Side-chain changes in a minibinder against a Crp/Fnr family regulator

The target is a Crp/Fnr family transcriptional regulator from an unclassified Flavobacterium.

Target sequence: MFEILRKQFETIVNLNDDEFEIIKSHFTEKSFAKNEYVFVEEDYVENCYFVVNGILKLVFVNDLGKEFIFSIVTENRWESDFTAYFTKSKATMYLKCVKNTHLFCLSLTNYNKLCSEFPKMQSFFHQKSTLGFITTQQRLLSFLTTNIQQRYEMMLKNQPDLHNKISKTLLASYLGVSRETLSRLYSKK

Starting minibinder, 64 residues: MKTLEELIKEFKEMFAKGFKSKEEVEEAYKVAKEILNKAGDDEAIAIRVFVNIRKLRKAREKLQ

The predicted pose of the binder on its target:
């Protein structure tokens, strides 16, 4: 179960067994059923989450009840409402399980302990945050320029198996397109 | 144990009465979460709850 987490750390830093055991002790675990909410708008968000198994969606709902999919994350990925988590403010989005999901949970307190006490973990989270920023910036640009093809190609590159793991309706919503538009994107292959 | 229908009715009644304290707002948040946990995949109920959660935030901001 923790092997997936260790493998991800080891793409960036080298860990011996003793180091990993200490780092591992900073995480807790939680399982959720399909359709359960990990947090909702106005909750304090104490943890960021690593997906061991399952699928999460992070969603904003506007005043008219329209849903905007901020992200969909599968195994071996991190997610939270990071504004709420890092600033200790209340969530503006909800995080929901698309299927039965098992998570490793990292409190902000323990995130800070890991970064202050383990230079390797500071380096790991620095690199993960940099990659997250780059991806978010690219996605924002694709929405500002209405570049639907770019969003589809980014999804295929960054999450190549996603289309097999979620409904076409959810995928279309994530890409900001209709299901008909999504079908046309598939048929160009 | 309250049913989904009883929770929805209670939630609506809280909004009809209005909110006089932050404690009343927090109780409404608890009811909202119970509705979400019982609604399963009923998106219409969930969306209505999320819209009302935003109204609770605005109500709390008006209270001291």
């Amino acid at each position: 179960m923790f092997e997936i987490l260790r493998k991800q750390f080891e793409t960036i830093v080298n860990l011996n067994d003793d180091e990993f055991e200490i780092i591992k002790s900073h995480f807790t675990e939680k399982s959720f059923a399909k359709n359960e909410y990990v947090f909702v708008e106005e909750d304090y968000v104490e943890n960021c989450y690593f997906v061991v198994n399952g699928i999460l969606k992070l969603v904003f709902v506007n005043d008219l009840g329209k849903e905007f999919i901020f992200s969909i994350v599968t195994e071996n990925r991190w997610e939270s409402d990071f504004t709420a988590y890092f600033t200790k403010s209340k969530a503006t989005m909800y995080l929901k399980c698309v299927k039965n999901t098992h998570l490793f949970c990292l409190s902000l307190t323990n995130y800070n302990k890991l970064c202050s006490e383990f230079p390797k973990m500071q380096s790991f989270f620095h690199q993960k945050s940099t990659l997250g920023f780059i991806t978010t910036q690219q996605r924002l640009l694709s929405f500002l320029t209405t570049n639907i093809q770019q969003r589809y190609e980014m999804m295929l590159k960054n999450q190549p198996d996603l289309h097999n793991k979620i409904s076409k309706t959810l995928l279309a919503s994530y890409l900001g397109v209709s299901r008909e538009t999504l079908s046309r994107l598939y048929s160009k292959k | 144990m309250k049913t989904l229908e009883e929770l929805i009715k209670e939630f609506k009644e809280m909004f009809a009465k209005g909110f006089k304290s932050k404690e009343e707002v927090e109780e409404a948040y608890k009811v909202a979460k119970e509705i979400l946990n019982k609604a399963g995949d009923d998106e219409a109920i969930a969306i209505r709850v999320f819209v009302n959660i935003r109204k609770l935030r605005k109500a709390r901001e008006k209270l001291q």

All structures and effects on binding described here are computed by a prediction model, and none is measured in the laboratory.

The first mutant carries Y29W, in helix 2 of the binder, where the tyrosine lies against the target's E42 and forms a hydrogen bond with it. Predicted affinity falls, and the starting design is kept. The model cannot place the mutant on the target reliably. One possible reason is that this interface depends on the hydrogen bond to E42, which the differently shaped tryptophan may not reproduce.

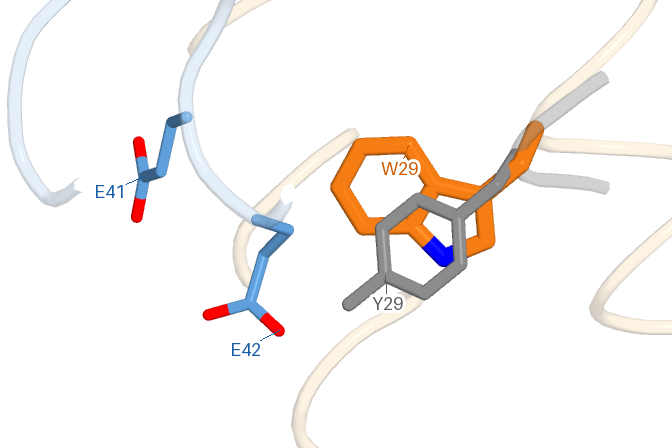
Y29W beside target residues E41 and E42, with the old side chain in gray, the new one in orange and the target's residues in blue. Here and below, any dashes link polar atoms that lie close in one sampled model; the discussion ignores those that don't recur across predictions.

R60Q replaces an arginine in helix 3 that makes a salt bridge with the target's E42 but also sits near a like charge, the target's K90. This mutant is expected to be a weaker binder and is set aside. Its binding geometry is uncertain, but the result suggests that the attraction to E42 is worth more than any relief from repulsion by K90.

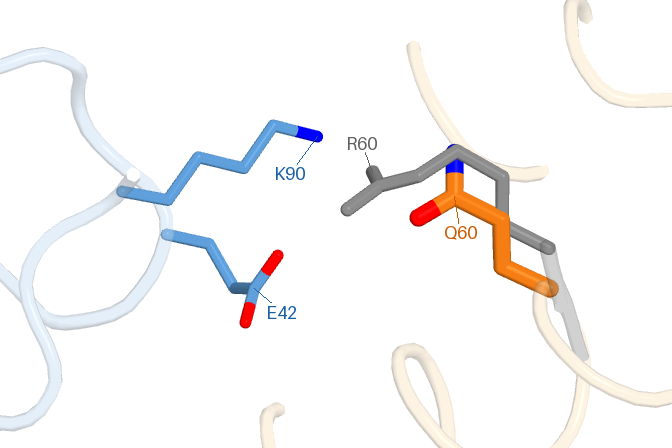
R60Q with target residues E42 and K90.

G40Q adds a side chain to a binder loop, at a glycine that only grazes N35 and K96 of the target. Predicted affinity is essentially unchanged, and the glycine stays. The glutamine has the same marginal contact with both residues, so its amide apparently finds nothing useful to do.

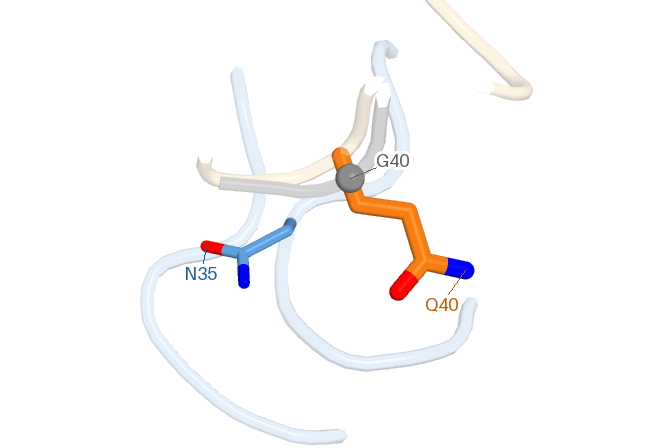
G40Q next to the target's N35.

R54T shortens a well-connected residue of helix 3. On the target, the arginine forms salt bridges with E41 and D63, rests against F60 and N62, and hydrogen bonds to the backbone of V61. The mutant is inferior by the score and is dropped. No dependable complex emerges, plausibly because a short, neutral threonine can neither span these partners nor pair with the acids.

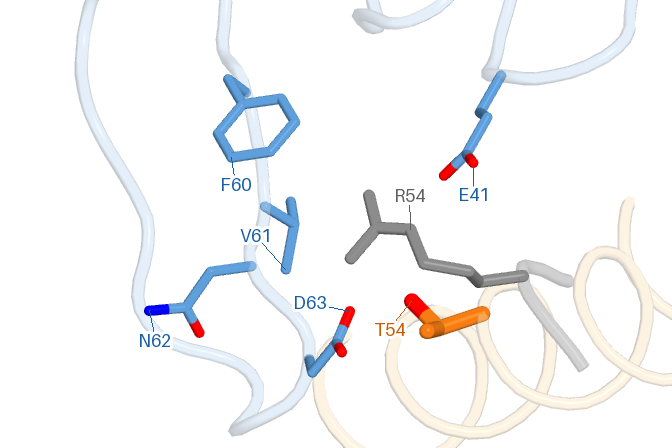
R54T among target residues E41, F60, V61, N62 and D63.

I53V trims one carbon from a helix 3 isoleucine that lies against the target's E41 and E42. By the model, this mutant is less likely to bind, so isoleucine is retained. The mutant's position on the target is unresolved. Glutamate has a nonpolar stem beneath its charged tip, and valine may be too short to cover these two stems.

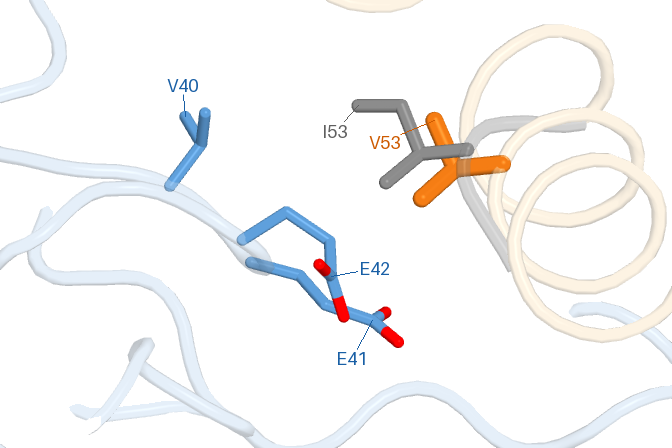
I53V with target residues V40, E41 and E42.

A46Y puts an aromatic ring on helix 3, where alanine just brushes the target's Y37. Predicted affinity falls sharply, and the mutation is discarded. The model finds no convincing bound arrangement. The alanine's light contact may reflect a tight space that a tyrosine cannot enter without pushing the proteins apart.

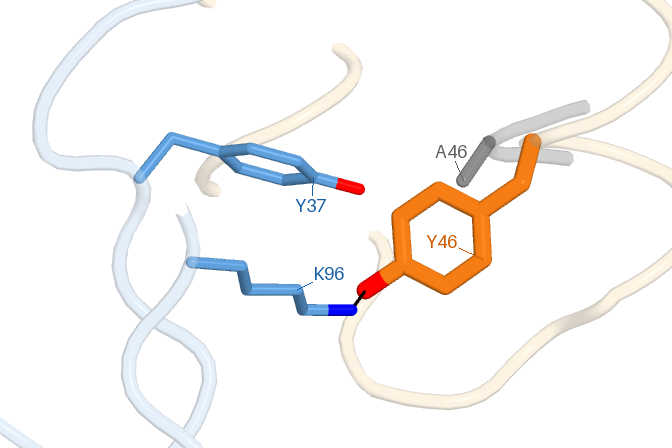
A46Y near the target's Y37 and K96.

F50H exchanges one ring for another in helix 3. The phenylalanine sits against a target patch made of Y37, V40, V61 and Y94. Predicted affinity rises greatly, and this mutant becomes the best design so far. The histidine still touches Y37, V61 and Y94, trades contact with V40 for the target's E41, and forms hydrogen bonds with Y37 and E41. Meanwhile, the binder's R54 loses its salt bridge to E41 and its hydrogen bond to the V61 backbone. The patch has polar groups as well as nonpolar surface, and a flat ring containing nitrogens seems to suit both well enough to outweigh those losses.

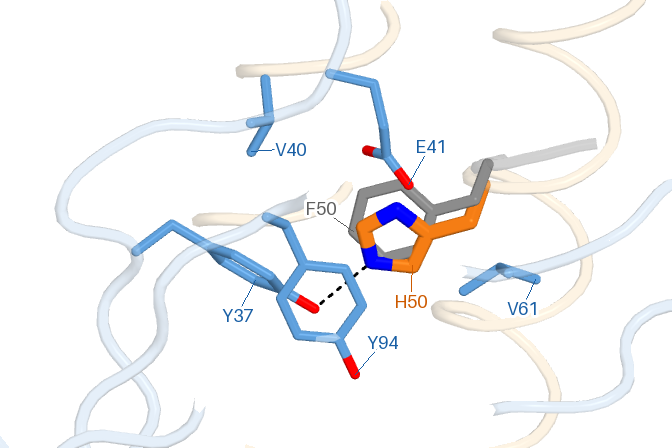
F50H among target residues Y37, V40, E41, V61 and Y94.

With H50 in place, R54Q alters a helix 3 arginine that now touches the target's F60 and N62 and pairs with its D63. Predicted affinity decreases, so arginine remains. The glutamine hydrogen bonds to the backbone of the target's V61 and lies against V61 and D63. Elsewhere, binder G40 gains a backbone hydrogen bond to target K96 and binder D41 settles against target N35, while binder I47 leaves target G65. Both threonine and glutamine remove the charge at position 54, which points to the D63 salt bridge as a likely part of the cost.

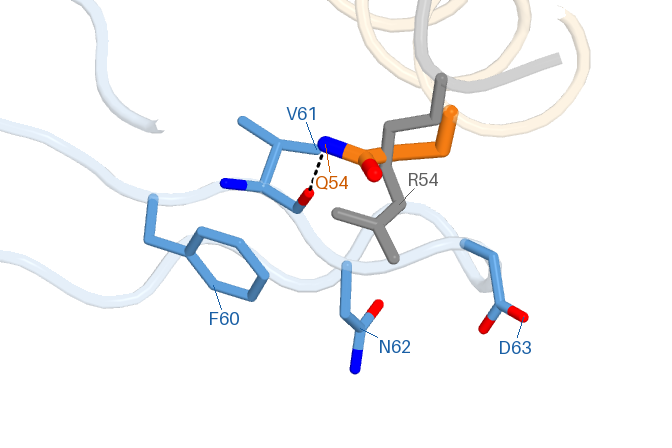
R54Q with target residues F60, V61, N62 and D63.

Y29W is now made in the H50 design, where the helix 2 tyrosine touches the target's E42 without a hydrogen bond. The mutant is expected to be a stronger binder and takes over as the best design so far. The tryptophan lies across the target's E42 and D43 and hydrogen bonds to the backbone of its E41. The same mutation lowers predicted affinity in the starting design, so its effect depends on residue 50. Perhaps histidine seats the binder a little differently, leaving tyrosine with no bond to lose and tryptophan with one to gain.

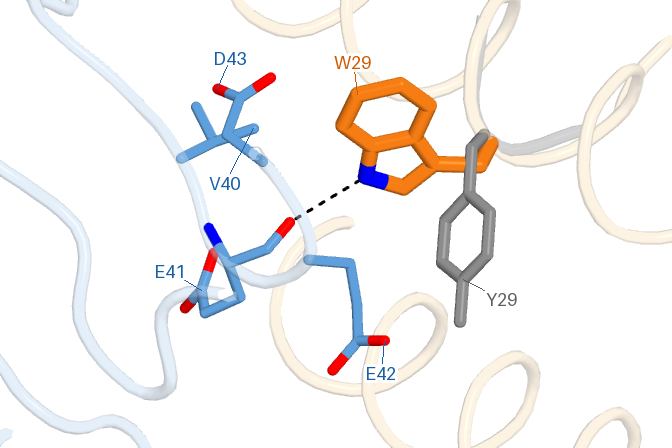
Y29W with target residues V40, E41, E42 and D43.

L36K introduces a charge into helix 2, at a leucine that rests on the target's Y37 and V40. The model makes this mutant far less likely to bind, and it is not kept. It has no well-defined placement on the target. Leucine probably shields this nonpolar surface from water, whereas burying a lysine there would strip water from a charged group.

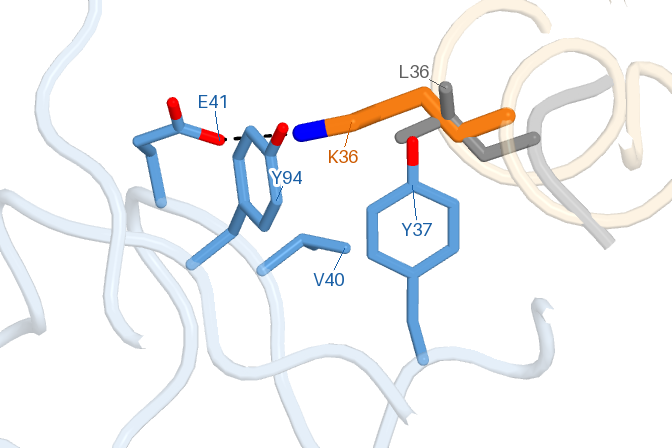
L36K near target residues Y37, V40, E41 and Y94.

V51Y enlarges a helix 3 valine that touches the target's D63. By the score the mutant is inferior, and valine stays. The tyrosine reaches along the target's D63, L64 and G65, and binder I47 gains contact with target E67. These added contacts do not explain the decline, and they show that a more extensive interface need not be predicted to bind better.

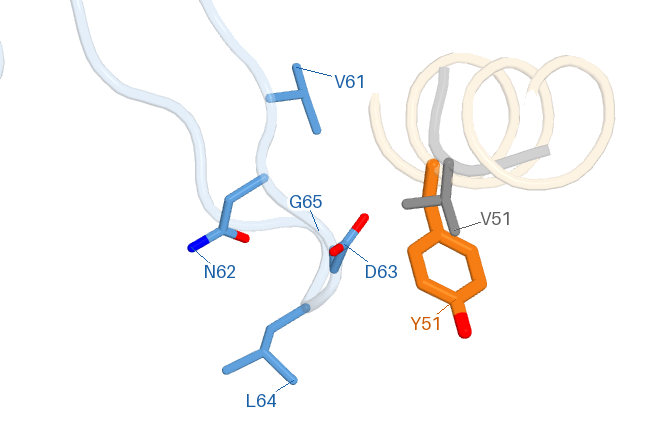
V51Y alongside the target segment from V61 to G65.

I47D places an acid in helix 3, where isoleucine lies against the target's G65. Predicted affinity falls, leaving the best design so far unchanged. The aspartate gives up that contact and sits close to the target's E67. Lost packing and repulsion between the two negative charges probably both contribute.

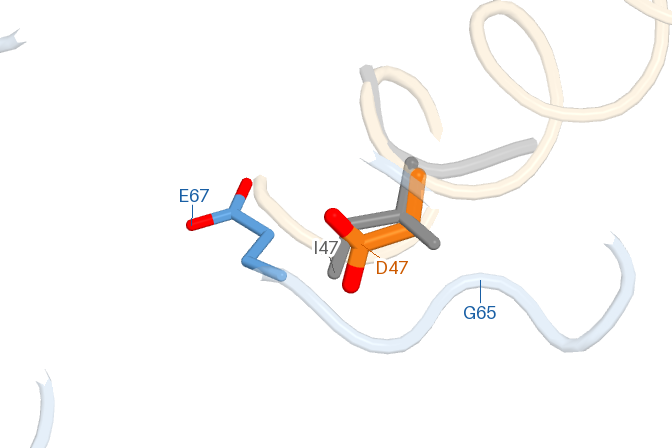
I47D with the target's G65 and E67.

K58R swaps one basic residue for another in helix 3, at a lysine that forms a salt bridge with the target's D63. Predicted affinity holds about level, and the lysine is kept. Arginine makes the same bridge, while binder I47 picks up contact with target E67. The positive charge seems to matter more here than the group that carries it.

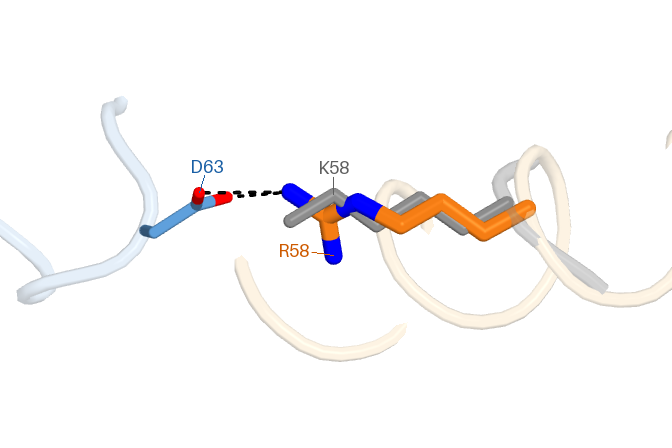
K58R beside the target's D63.

D41Q replaces an aspartate in the binder's loop that only skims the target's N35. Predicted affinity increases, and Q41 joins W29 and H50 in the best design so far. The glutamine rests against N35, and the neighboring binder residue G40 gains a backbone hydrogen bond to the target's K96. A longer, neutral side chain may let the loop lie more snugly on the target.

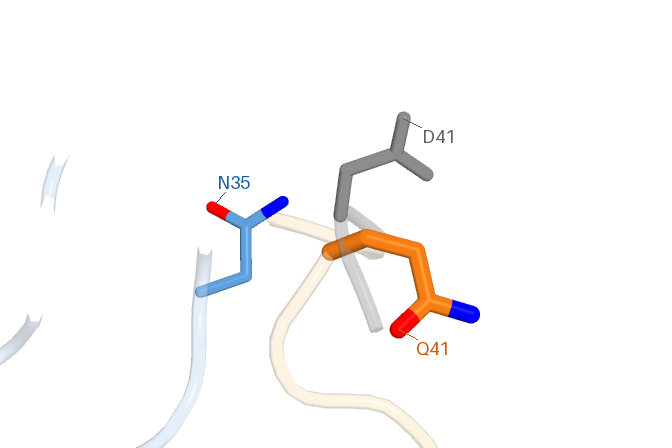
D41Q beside the target's N35.

A46V adds two methyl groups to the helix 3 alanine that lightly touches the target's Y37. This mutant is expected to be a much weaker binder and is rejected. The valine makes only glancing contact with the target's Y37 and K96, and the hydrogen bond from binder G40 to K96 disappears. With both valine and tyrosine so costly, position 46 appears to need a very small residue for the proteins to approach closely.

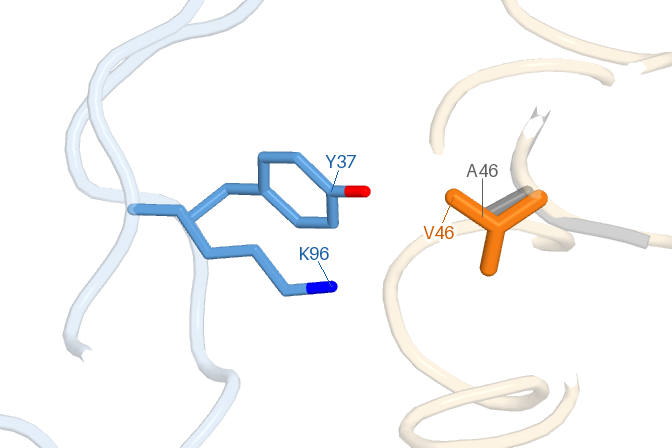
A46V near the target's Y37 and K96.

R57N changes a helix 3 arginine that lies along the target's E42 and forms a salt bridge with it. There is a large decrease in predicted affinity, so arginine is retained. The asparagine still touches E42 but cannot pair with its charge. Binder I53 also loses contact with E42, although binder R54 gains contact with target F60. The likely cause is a looser hold on E42, through both charge and packing.

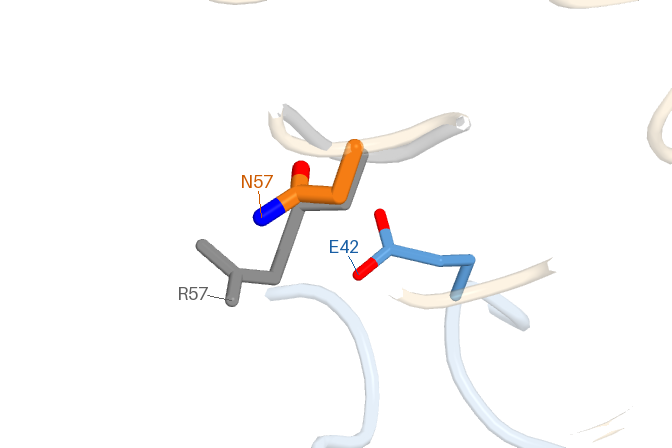
R57N beside the target's E42.

H50K replaces the helix 3 histidine, which hydrogen bonds to the target's Y37 and E41 and nestles among these residues, V61 and Y94. The mutant is far inferior by the score, and histidine stays. On the target, the lysine touches Y37, V61 and Y94, hydrogen bonds to both tyrosines and pairs with E67, but it loses E41 and comes near the positive K96. The binder's R54 and R57 gain salt bridges to E41, and R54 also meets target F60, yet binder G40 and Q41 lose their contacts with target K96 and N35. The new salt bridges apparently cannot make up for the ring's fit, the nearby like charge and the loosened loop.

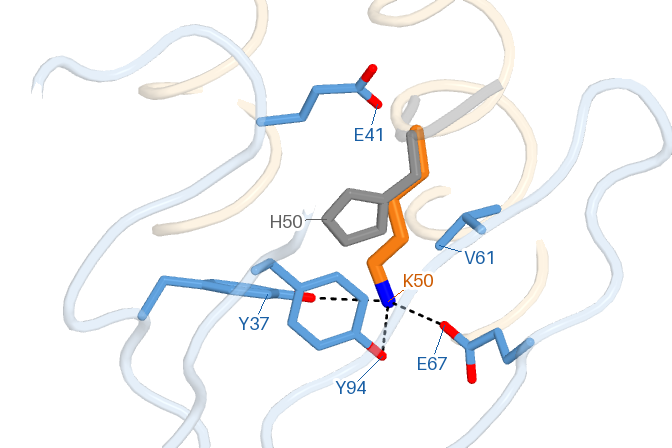
H50K among target residues Y37, E41, V61, E67 and Y94.

The best design overall carries Y29W, D41Q and F50H. It is expected to be a much stronger binder than the starting design, and its interface is modelled with confidence.

Final sequence: MKTLEELIKEFKEMFAKGFKSKEEVEEAWKVAKEILNKAGQDEAIAIRVHVNIRKLRKAREKLQ

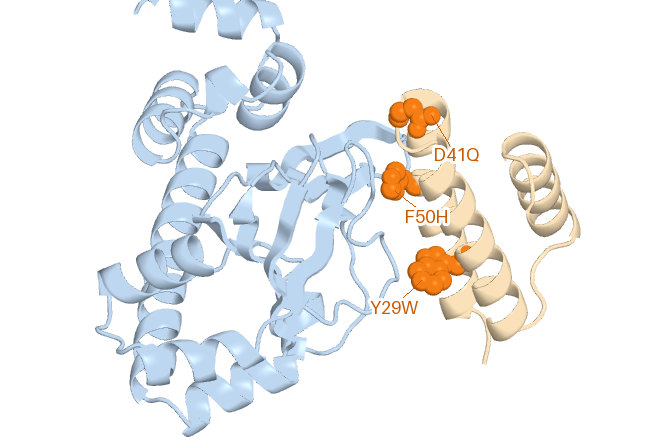
The final complex, with the target in pale blue, the binder in pale orange and the side chains changed by Y29W, D41Q and F50H as orange spheres.

Against this target, the predictions favor a compact ring that can form hydrogen bonds at binder position 50, facing the target's Y37, E41, V61 and Y94. Histidine does far better there than either phenylalanine or lysine. Once histidine is present, tryptophan is preferred at position 29, where it covers the target's V40, E42 and D43 and bonds to the backbone of E41. In the binder's loop, glutamine is favored over aspartate at position 41, meeting the target's N35, while glycine suffices at position 40.

The predictions also favor positive charges opposite the target's acidic loops: binder R57 and R60 for E42, and binder R54 together with lysine or arginine at position 58 for D63. Binder K33 pairs with target D43, although no mutant tests it. Nonpolar packing is best served, among the residues tried, by leucine at binder position 36 and isoleucine at 47 and 53. The binder changes to avoid, by the model, are anything bulkier than alanine at 46, tyrosine at 51, a shorter side chain at 53, lysine at 36 or 50, an acid at 47, and loss of the positive charge at 54, 57 or 60.